A nanobody against a KEOPS complex subunit

The target was a KEOPS complex subunit from Candidatus Bathyarchaeota archaeon.

Target sequence: MWSGGWRSLKKAEVEVKFVFSSRRKAETVYAALKPEVYAARSFKSKVQIRLEGRTLTMSFRAPTLSSLRASINSFCRWVSQLQEVLELAESGGR

Starting nanobody, numbered sequentially along the chain: EVQLVESGGGLVQAGGSLRLSCVASGINSRLLLMAWYRQPPGNERDWVATILGENTRYADSVKGRFTVSRDNAKNTLYLQMNSLEPEDTATYYCWDIIRDIWGQGTLVTVSS

The predicted pose of the binder on its target:
């Protein structure tokens, strides 16, 4: 039994990957998400994003499973809305 | 060529209100994915708000005080700023995220 020192608990951490049909779409979604990531200090969870070609990787950390799920759901819904808008812009007579 | 022009900035007392406009010209655009940023004197640009279709998101520092709206017939994006504080002093920029085009900015000064 260790007698202890102070330790911070490890938080739950999840990665989610999104693969887009083109590099341009991935880049646009990344640009739209970037300010949300920088402003996320008001969320209970931490979010990081990186872009590799057509793949957007989002990393989530949160103190509880509940807040982790909420963060993932919020950002995934936002990504879905971004994809919908980009699909509309392509099909709507560009 | 596509251009964004912000206007409506000026000097206002704390507690006051201003409405900023961002007019898009050059290409008939629906302004589907737009953002407002601000740059306080001597600082980097900070995110204020994003509008995606009918959905809006706000930085915590402006929630409840600022509202983004869009008039597609006029190709204009608005930022209604209420309950202004001295910390809101900045040059305000609009950004067309899809086209990666920024306006030149409009200065808002909030006096105490």
């Amino acid at each position: 039994m260790w007698s202890g020192g102070w330790r911070s608990l490890k938080k739950a951490e999840v990665e989610v990957k999104f693969v887009f049909s083109s590099r341009r779409k991935a880049e646009t979604v990344y640009a739209a998400l970037k300010p949300e990531v920088y402003a996320a200090r008001s969320f209970k969870s931490k979010v990081q994003i990186r872009l590799e070609g057509r793949t957007l990787t989002m990393s989530f950390r949160a103190p509880t499973l509940s807040s982790l799920r909420a963060s993932i759901n919020s950002f995934c819904r936002w990504v879905s809305q971004l994809q919908e808008v980009l699909e509309l812009a392509e099909s709507g007579g560009r | 060529e596509v251009q964004l022009v912000e206007s409506g900035g000026g000097l206002v007392q704390a507690g006051g209100s201003l409405r900023l406009s961002c007019v898009a010209s050059g290409i008939n655009s629906r302004l589907l994915l737009m953002a407002w940023y601000r740059q306080p004197p001597g600082n980097e640009r900070d995110w204020v708000a994003t509008i995606l279709g009918e959905n809006t998101r706000y930085a915590d520092s402006v929630k409840g005080r600022f509202t983004v709206s869009r008039d597609n017939a006029k190709n204009t994006l608005y930022l209604q700023m209420n309950s202004l504080e001295p910390e809101d002093t900045a040059t305000y920029y609009c950004w067309d995220i899809i086209r990666d085009i920024w306006g030149q900015g409009t200065l808002v000064t909030v006096s105490s």

All structures and binding changes described here were computed, not measured.

The first variant carried Leu33Ile in the nanobody's CDR1 loop, where the leucine had packed against the target's Leu82. Computed binding went down relative to the starting design, which remained the running best. The isoleucine could not be placed reliably against the target. It has the same size as leucine but branches closer to the backbone, so shape may have mattered here as well as hydrophobicity.

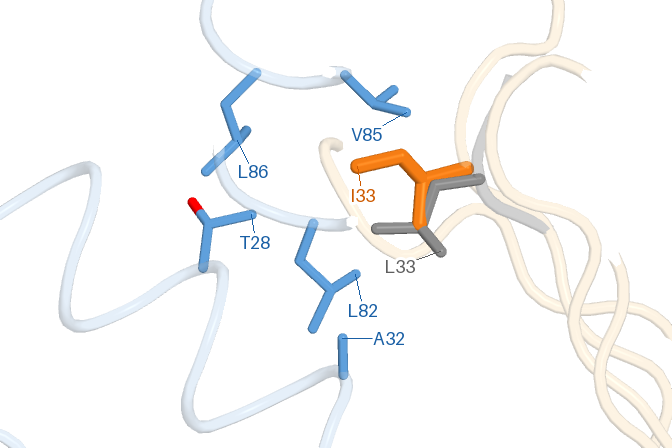
Leu33Ile, with the old side chain in gray, the new one in orange, and target residues Thr28, Ala32, Leu82, Val85 and Leu86 in blue. In every panel, a dashed line is a polar contact in that particular model; only those that persist from model to model count as bonds in the text.

Arg57His replaced a CDR2 arginine that lay against the target's Glu36 and Trp78 and formed a salt bridge with the glutamate. The mutation lowered computed binding and was set aside. No dependable bound structure emerged. Histidine is shorter than arginine and mostly uncharged at neutral pH, making it a doubtful partner for Glu36.

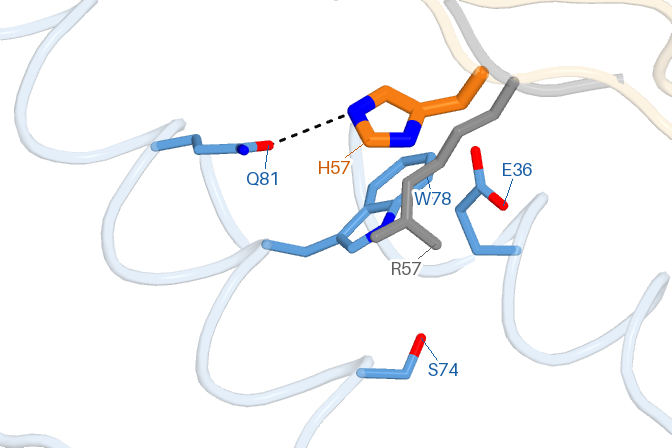
Arg57His with the target's Glu36, Ser74, Trp78 and Gln81.

In CDR3, Ile97Leu altered a side chain that touched the target's Ala32. Computed binding went up sharply, and this variant became the running best. Leu97 reached both Ala31 and Ala32, and the neighboring binder residue Ile98 gained contact with the target's Ala89. Elsewhere, the binder's Tyr37, Trp47 and Thr50 lost contact with the target's Pro35, Ala39 and Trp78, respectively. Moving the branch one carbon outward probably let the side chain cover the two small alanines better.

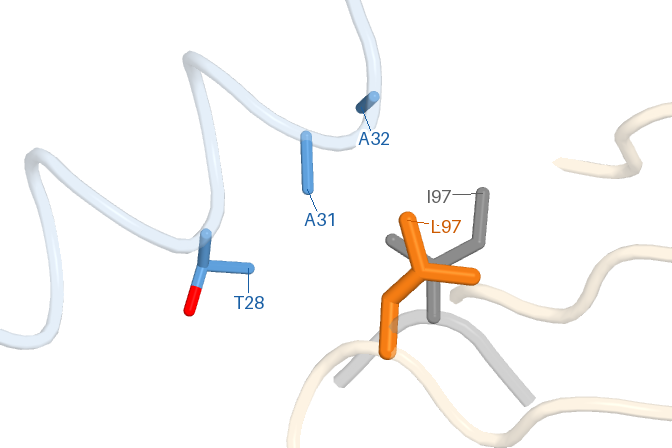
Ile97Leu with the target's Thr28, Ala31 and Ala32.

The same exchange was made one position along, as Ile98Leu. The isoleucine had rested on the target's Leu86 and Ala89, with a backbone hydrogen bond to the target's Arg24. Computed binding fell steeply, so Ile98 stayed. The new contacts were too uncertain to describe, but the result suggested that adjacent positions can need opposite patterns of branching.

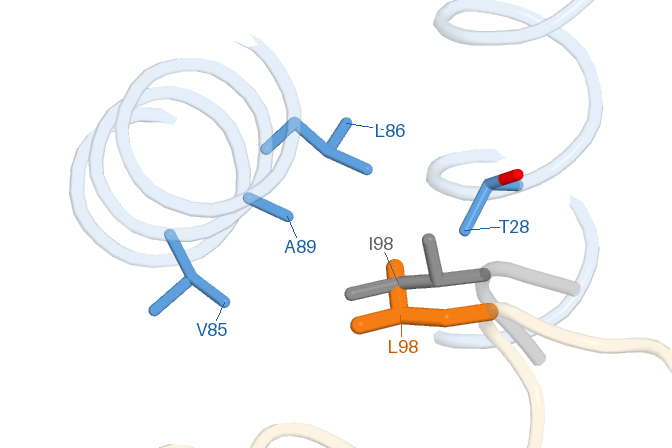
Ile98Leu beside target residues Thr28, Val85, Leu86 and Ala89.

Leu33Pro returned to the CDR1 leucine that met the target's Leu82. A large drop in computed binding followed, and the running best was unchanged. The modelled complex was unreliable. Proline has less reach than leucine, restricts the backbone and lacks an amide hydrogen, so it may have disturbed both the contact and the loop supporting it.

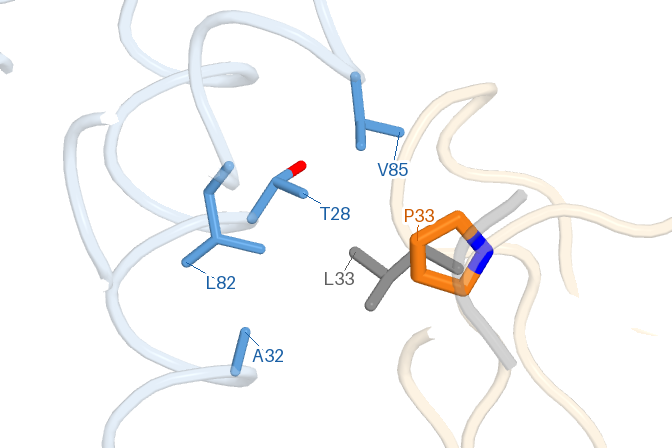
Leu33Pro with the target's Thr28, Ala32, Leu82 and Val85.

Arg57Phe put an aromatic ring in place of the arginine that spanned the target's Glu36 and Trp78. Computed binding went far down, and the arginine was kept. The variant had no well-defined placement on the target. Phenylalanine could in principle stack with a tryptophan, but it offers no charge to a glutamate, which was the likely shortcoming.

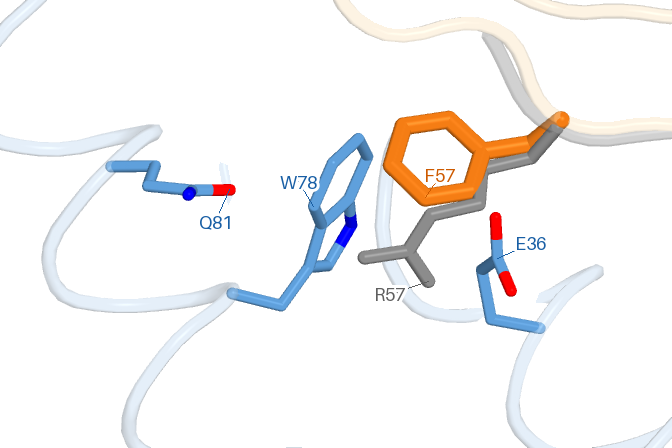
Arg57Phe, laid onto the earlier design's pose, with the target's Glu36, Trp78 and Gln81.

Leu97Thr introduced a smaller, polar residue where the CDR3 leucine covered the target's Ala31 and Ala32. The variant lost much of its computed binding and was dropped. Thr97 only grazed the target's Thr28, and the backbone hydrogen bond from binder Ile98 to target Arg24 disappeared, although binder Asn55 gained a hydrogen bond to target Gln81. Like isoleucine, threonine branches at its first side-chain carbon, a shape that seemed poorly suited to spanning the alanines.

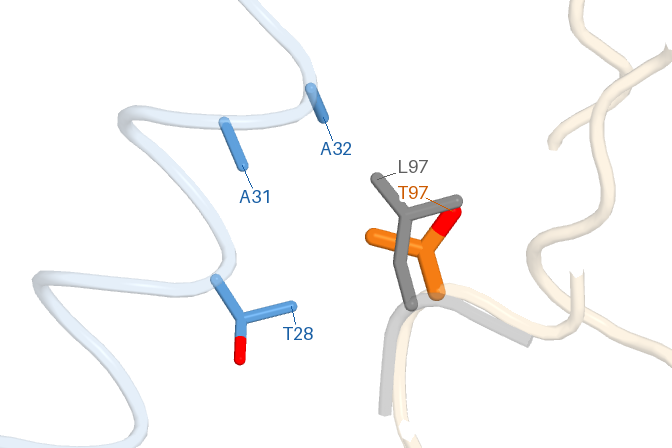
Leu97Thr beside target residues Thr28, Ala31 and Ala32.

With Arg57Ser, a short hydroxyl-bearing side chain replaced the binder's link to the target's Glu36 and Trp78. Computed binding dropped heavily, leaving the running best as it was. No contacts could be assigned with confidence. Serine presumably supplied neither the charge for the salt bridge nor the length to lie along the tryptophan ring.

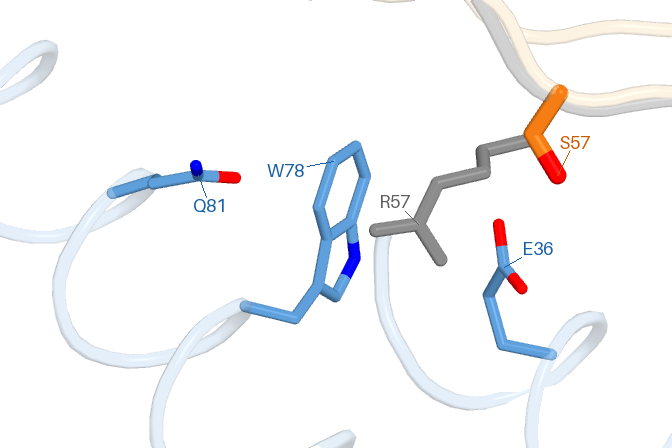
Arg57Ser, laid onto the earlier design's pose, with the target's Glu36, Trp78 and Gln81.

Trp95Leu changed a CDR3 tryptophan that touched the target's Ala31 in the running best. Computed binding went down, and the mutation was not retained. Leu95 made no lasting contact with the target, and the binder's Leu97 lost its hold on the target's Ala32. The large ring may therefore have served both as a contact and as a support for the nearby leucine.

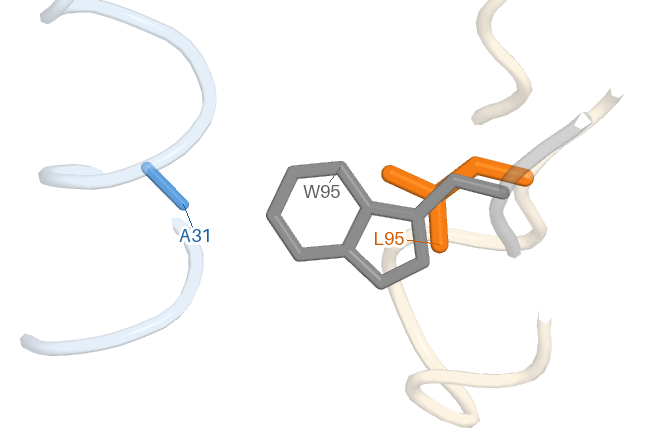
Trp95Leu with the target's Ala31.

In CDR1, Arg30Ile replaced an arginine that had no steady partner on the target. The result was lower computed binding, so Arg30 remained. Isoleucine found no partner either, and the contacts did not explain the loss.

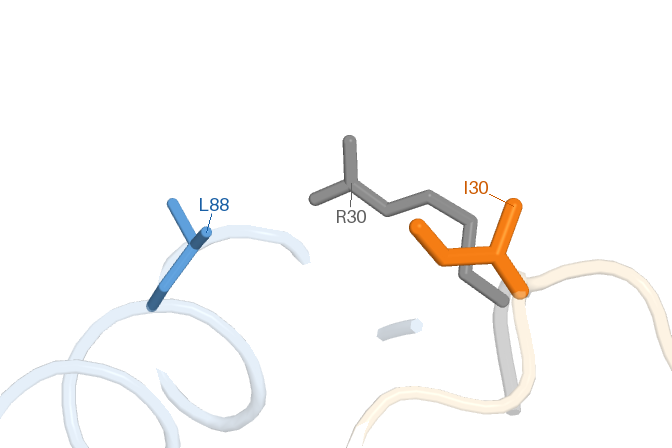
Arg30Ile with the target's Leu88.

Arg30Val put a smaller hydrophobic residue at the same position, where the arginine lacked any persistent target contact. Computed binding declined, and this variant was also set aside. Valine likewise stayed out of steady contact. Both replacements removed a positive charge and added a branch near the backbone, so an indirect effect on electrostatics or loop shape was possible.

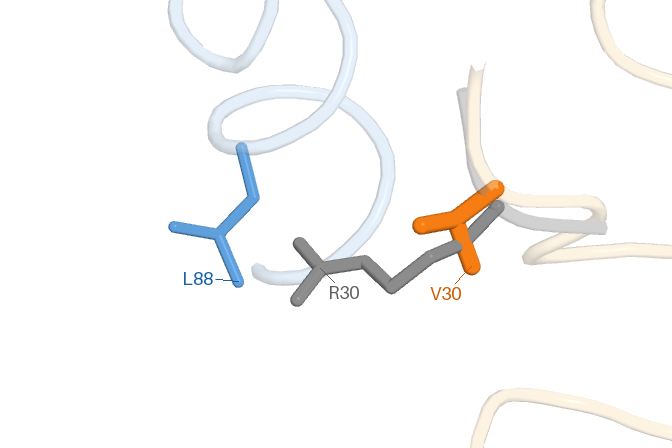
Arg30Val with the target's Leu88.

Arg57Asn substituted a neutral amide for the arginine that paired with the target's Glu36 and leaned on its Trp78. Computed binding went down by a wide margin, and Arg57 stayed. The asparagine's position in the complex was uncertain. Histidine, phenylalanine, serine and asparagine had all fallen short, suggesting that neither a ring nor a polar group could stand in for a long, positively charged side chain.

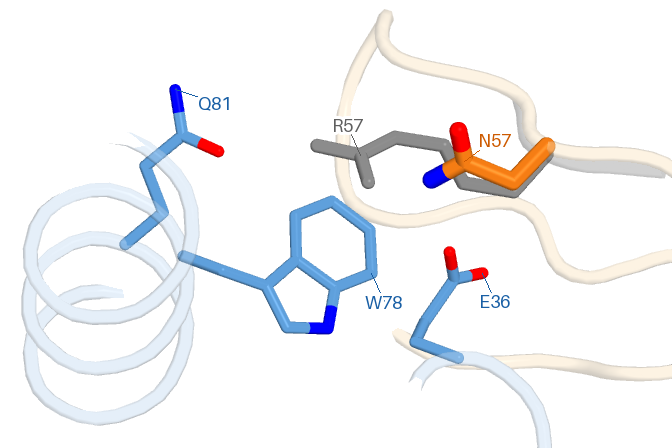
Arg57Asn with the target's Glu36, Trp78 and Gln81.

Leu32Tyr enlarged a CDR1 side chain that sat against the target's Val85. Computed binding fell, and the leucine was kept. The tyrosine still touched Val85 and extended to the target's Leu88 and Ala89, so lost contacts could not account for the result. Its rigid ring or polar hydroxyl may have fitted this aliphatic surface less well, despite covering more of it.

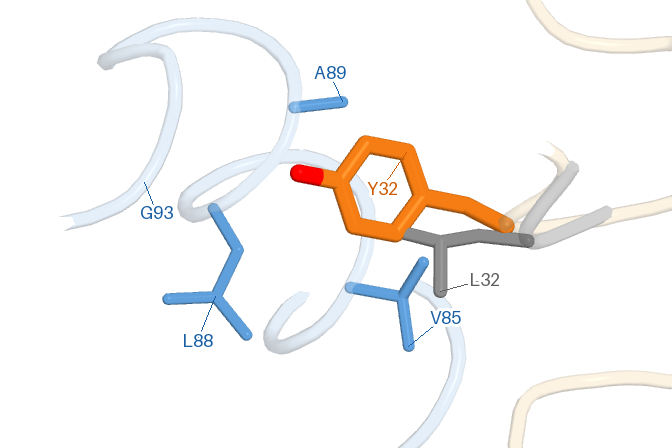
Leu32Tyr beside target residues Val85, Leu88, Ala89 and Gly93.

Leu97His placed an imidazole ring where the CDR3 leucine met the target's Ala31 and Ala32. Computed binding held about level, and the running best kept Leu97. Histidine touched both alanines, while the binder's Leu32 gained contact with the target's Ala89. Histidine and leucine differ in polarity, but both branch one carbon farther out than isoleucine and threonine do. Shape and reach thus offered the simplest account of all four residues.

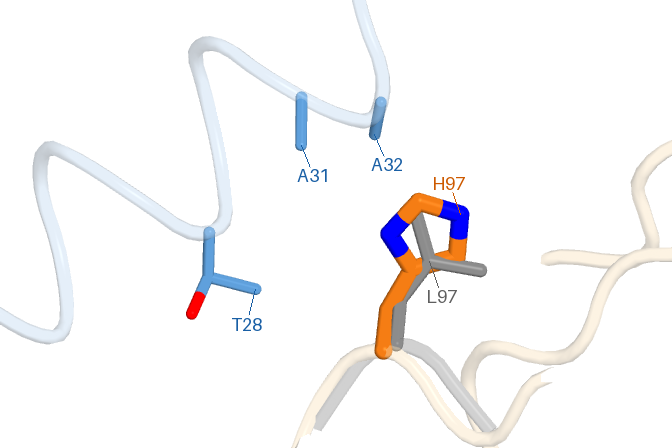
Leu97His with the target's Thr28, Ala31 and Ala32.

Gly53Arg added a long, charged side chain at a CDR2 position that had not consistently touched the target. Computed binding went up, and the variant, which also carried Leu97, became the running best. Arg53 formed a salt bridge with the target's Glu84 and packed against the adjacent Val85. Either interaction could have contributed, since arginine combines a charged tip with a hydrocarbon stem.

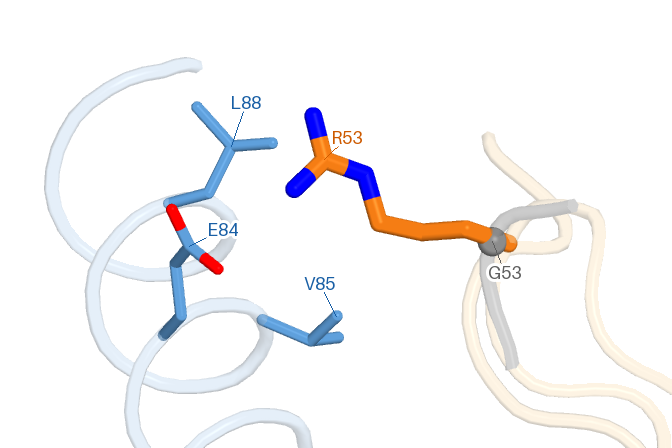
Gly53Arg with the target's Glu84, Val85 and Leu88.

Arg53Tyr exchanged that arginine, the partner of the target's Glu84 and Val85, for an aromatic residue. Computed binding went down, so Arg53 was retained. The tyrosine settled against no target residue. It lacked the charge to pair with Glu84, and its stiff ring may have been unable to turn toward Val85.

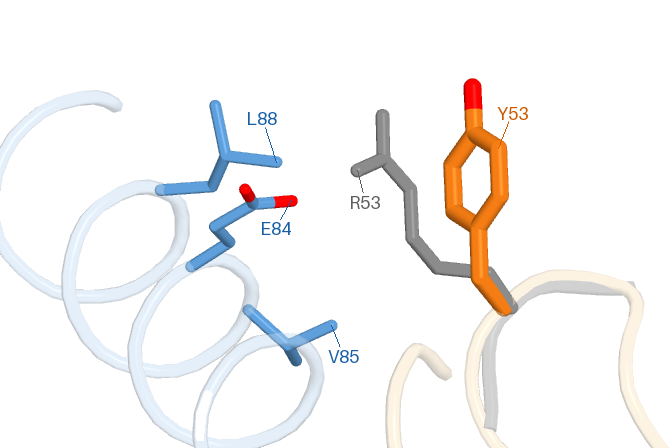
Arg53Tyr with the target's Glu84, Val85 and Leu88.

In Arg53Val, a compact hydrophobic side chain replaced the arginine that reached the target's Glu84 and Val85. Computed binding was essentially unchanged, and the running best kept its arginine. Valine gave up the salt bridge but still touched Val85, and the binder's Leu32 gained contact with the target's Ala89. The salt bridge therefore appeared dispensable, with nonpolar packing near Val85 a plausible source of the benefit shared by arginine and valine.

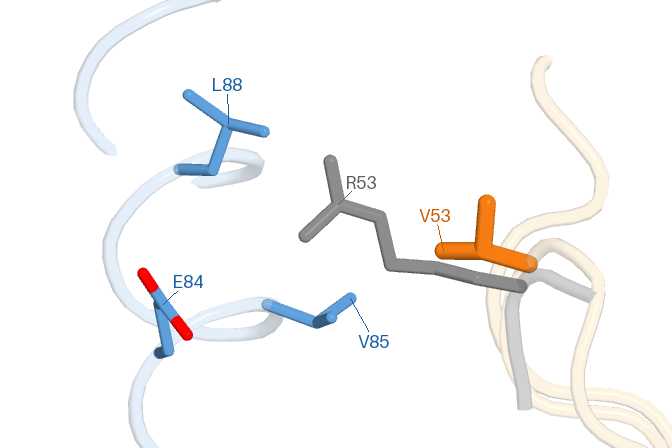
Arg53Val beside target residues Glu84, Val85 and Leu88.

Leu52Ala shortened a CDR2 side chain that lay against the target's Trp78, Gln81, Leu82 and Val85. Computed binding rose, and Ala52 joined Arg53 and Leu97 in the running best. The alanine touched only Trp78, but the surrounding contacts shifted. The binder's Thr50 regained the target's Trp78, and binder Leu32 moved from target Val85 to Leu88 and Ala89. Binder Arg53 lost both its salt bridge to Glu84 and its contact with Val85. The leucine may have crowded this helix, so that trimming it let the neighboring residues seat more comfortably.

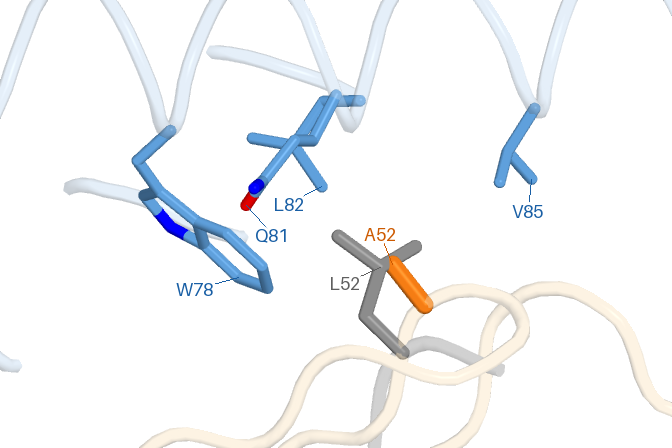
Leu52Ala with the target's Trp78, Gln81, Leu82 and Val85.

Arg53Gly restored the starting residue at a position where the arginine now rested on the target's Leu88. Computed binding stayed about the same, and the running best was unchanged. Glycine only brushed the target's Val85. The advantage of arginine over glycine seemed to have faded once position 52 was alanine, consistent with the loss of the arginine's earlier contacts.

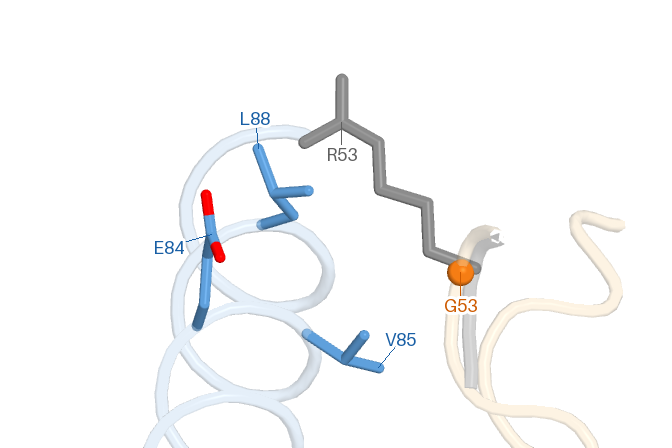
Arg53Gly with the target's Glu84, Val85 and Leu88.

The best design overall carried Leu52Ala, Gly53Arg and Ile97Leu. Its computed binding was far above that of the starting nanobody, and its interface was predicted with confidence.

Final nanobody: EVQLVESGGGLVQAGGSLRLSCVASGINSRLLLMAWYRQPPGNERDWVATIARENTRYADSVKGRFTVSRDNAKNTLYLQMNSLEPEDTATYYCWDLIRDIWGQGTLVTVSS

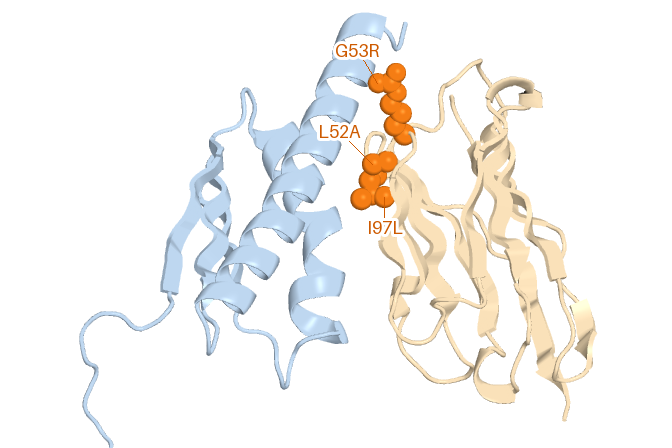
The whole final complex, with the target in pale blue, the binder in pale orange, and the side chains changed by Leu52Ala, Gly53Arg and Ile97Leu as orange spheres.

Against this target, the predictions favored closely fitted, mostly nonpolar side chains on its helices, together with one charged anchor. That anchor was the binder's Arg57, which paired with target Glu36, lay on Trp78 and outperformed every replacement tried. In CDR3, position 97 did best with leucine or histidine reaching toward the target's Ala31 and Ala32, and far worse with isoleucine or threonine. Position 98 strongly preferred isoleucine to leucine beside target Leu86, and position 95 preferred tryptophan to leucine. In CDR1, the predictions favored Leu33 against target Leu82 and Leu32 against target Leu88 and Ala89, arguing against isoleucine or proline at 33 and tyrosine at 32. They also favored keeping the binder's Arg30 over isoleucine or valine, for reasons the contacts did not reveal.

In CDR2, the predictions favored a small residue at position 52, facing the target's Trp78. Position 53 did better with arginine or valine than with glycine or tyrosine while Leu52 was present, but glycine served about as well as arginine next to Ala52. At both 32 and 52, the larger side chain touched more of the target and gave lower computed binding, so the predictions favored a good fit over bulk added merely to make more contacts.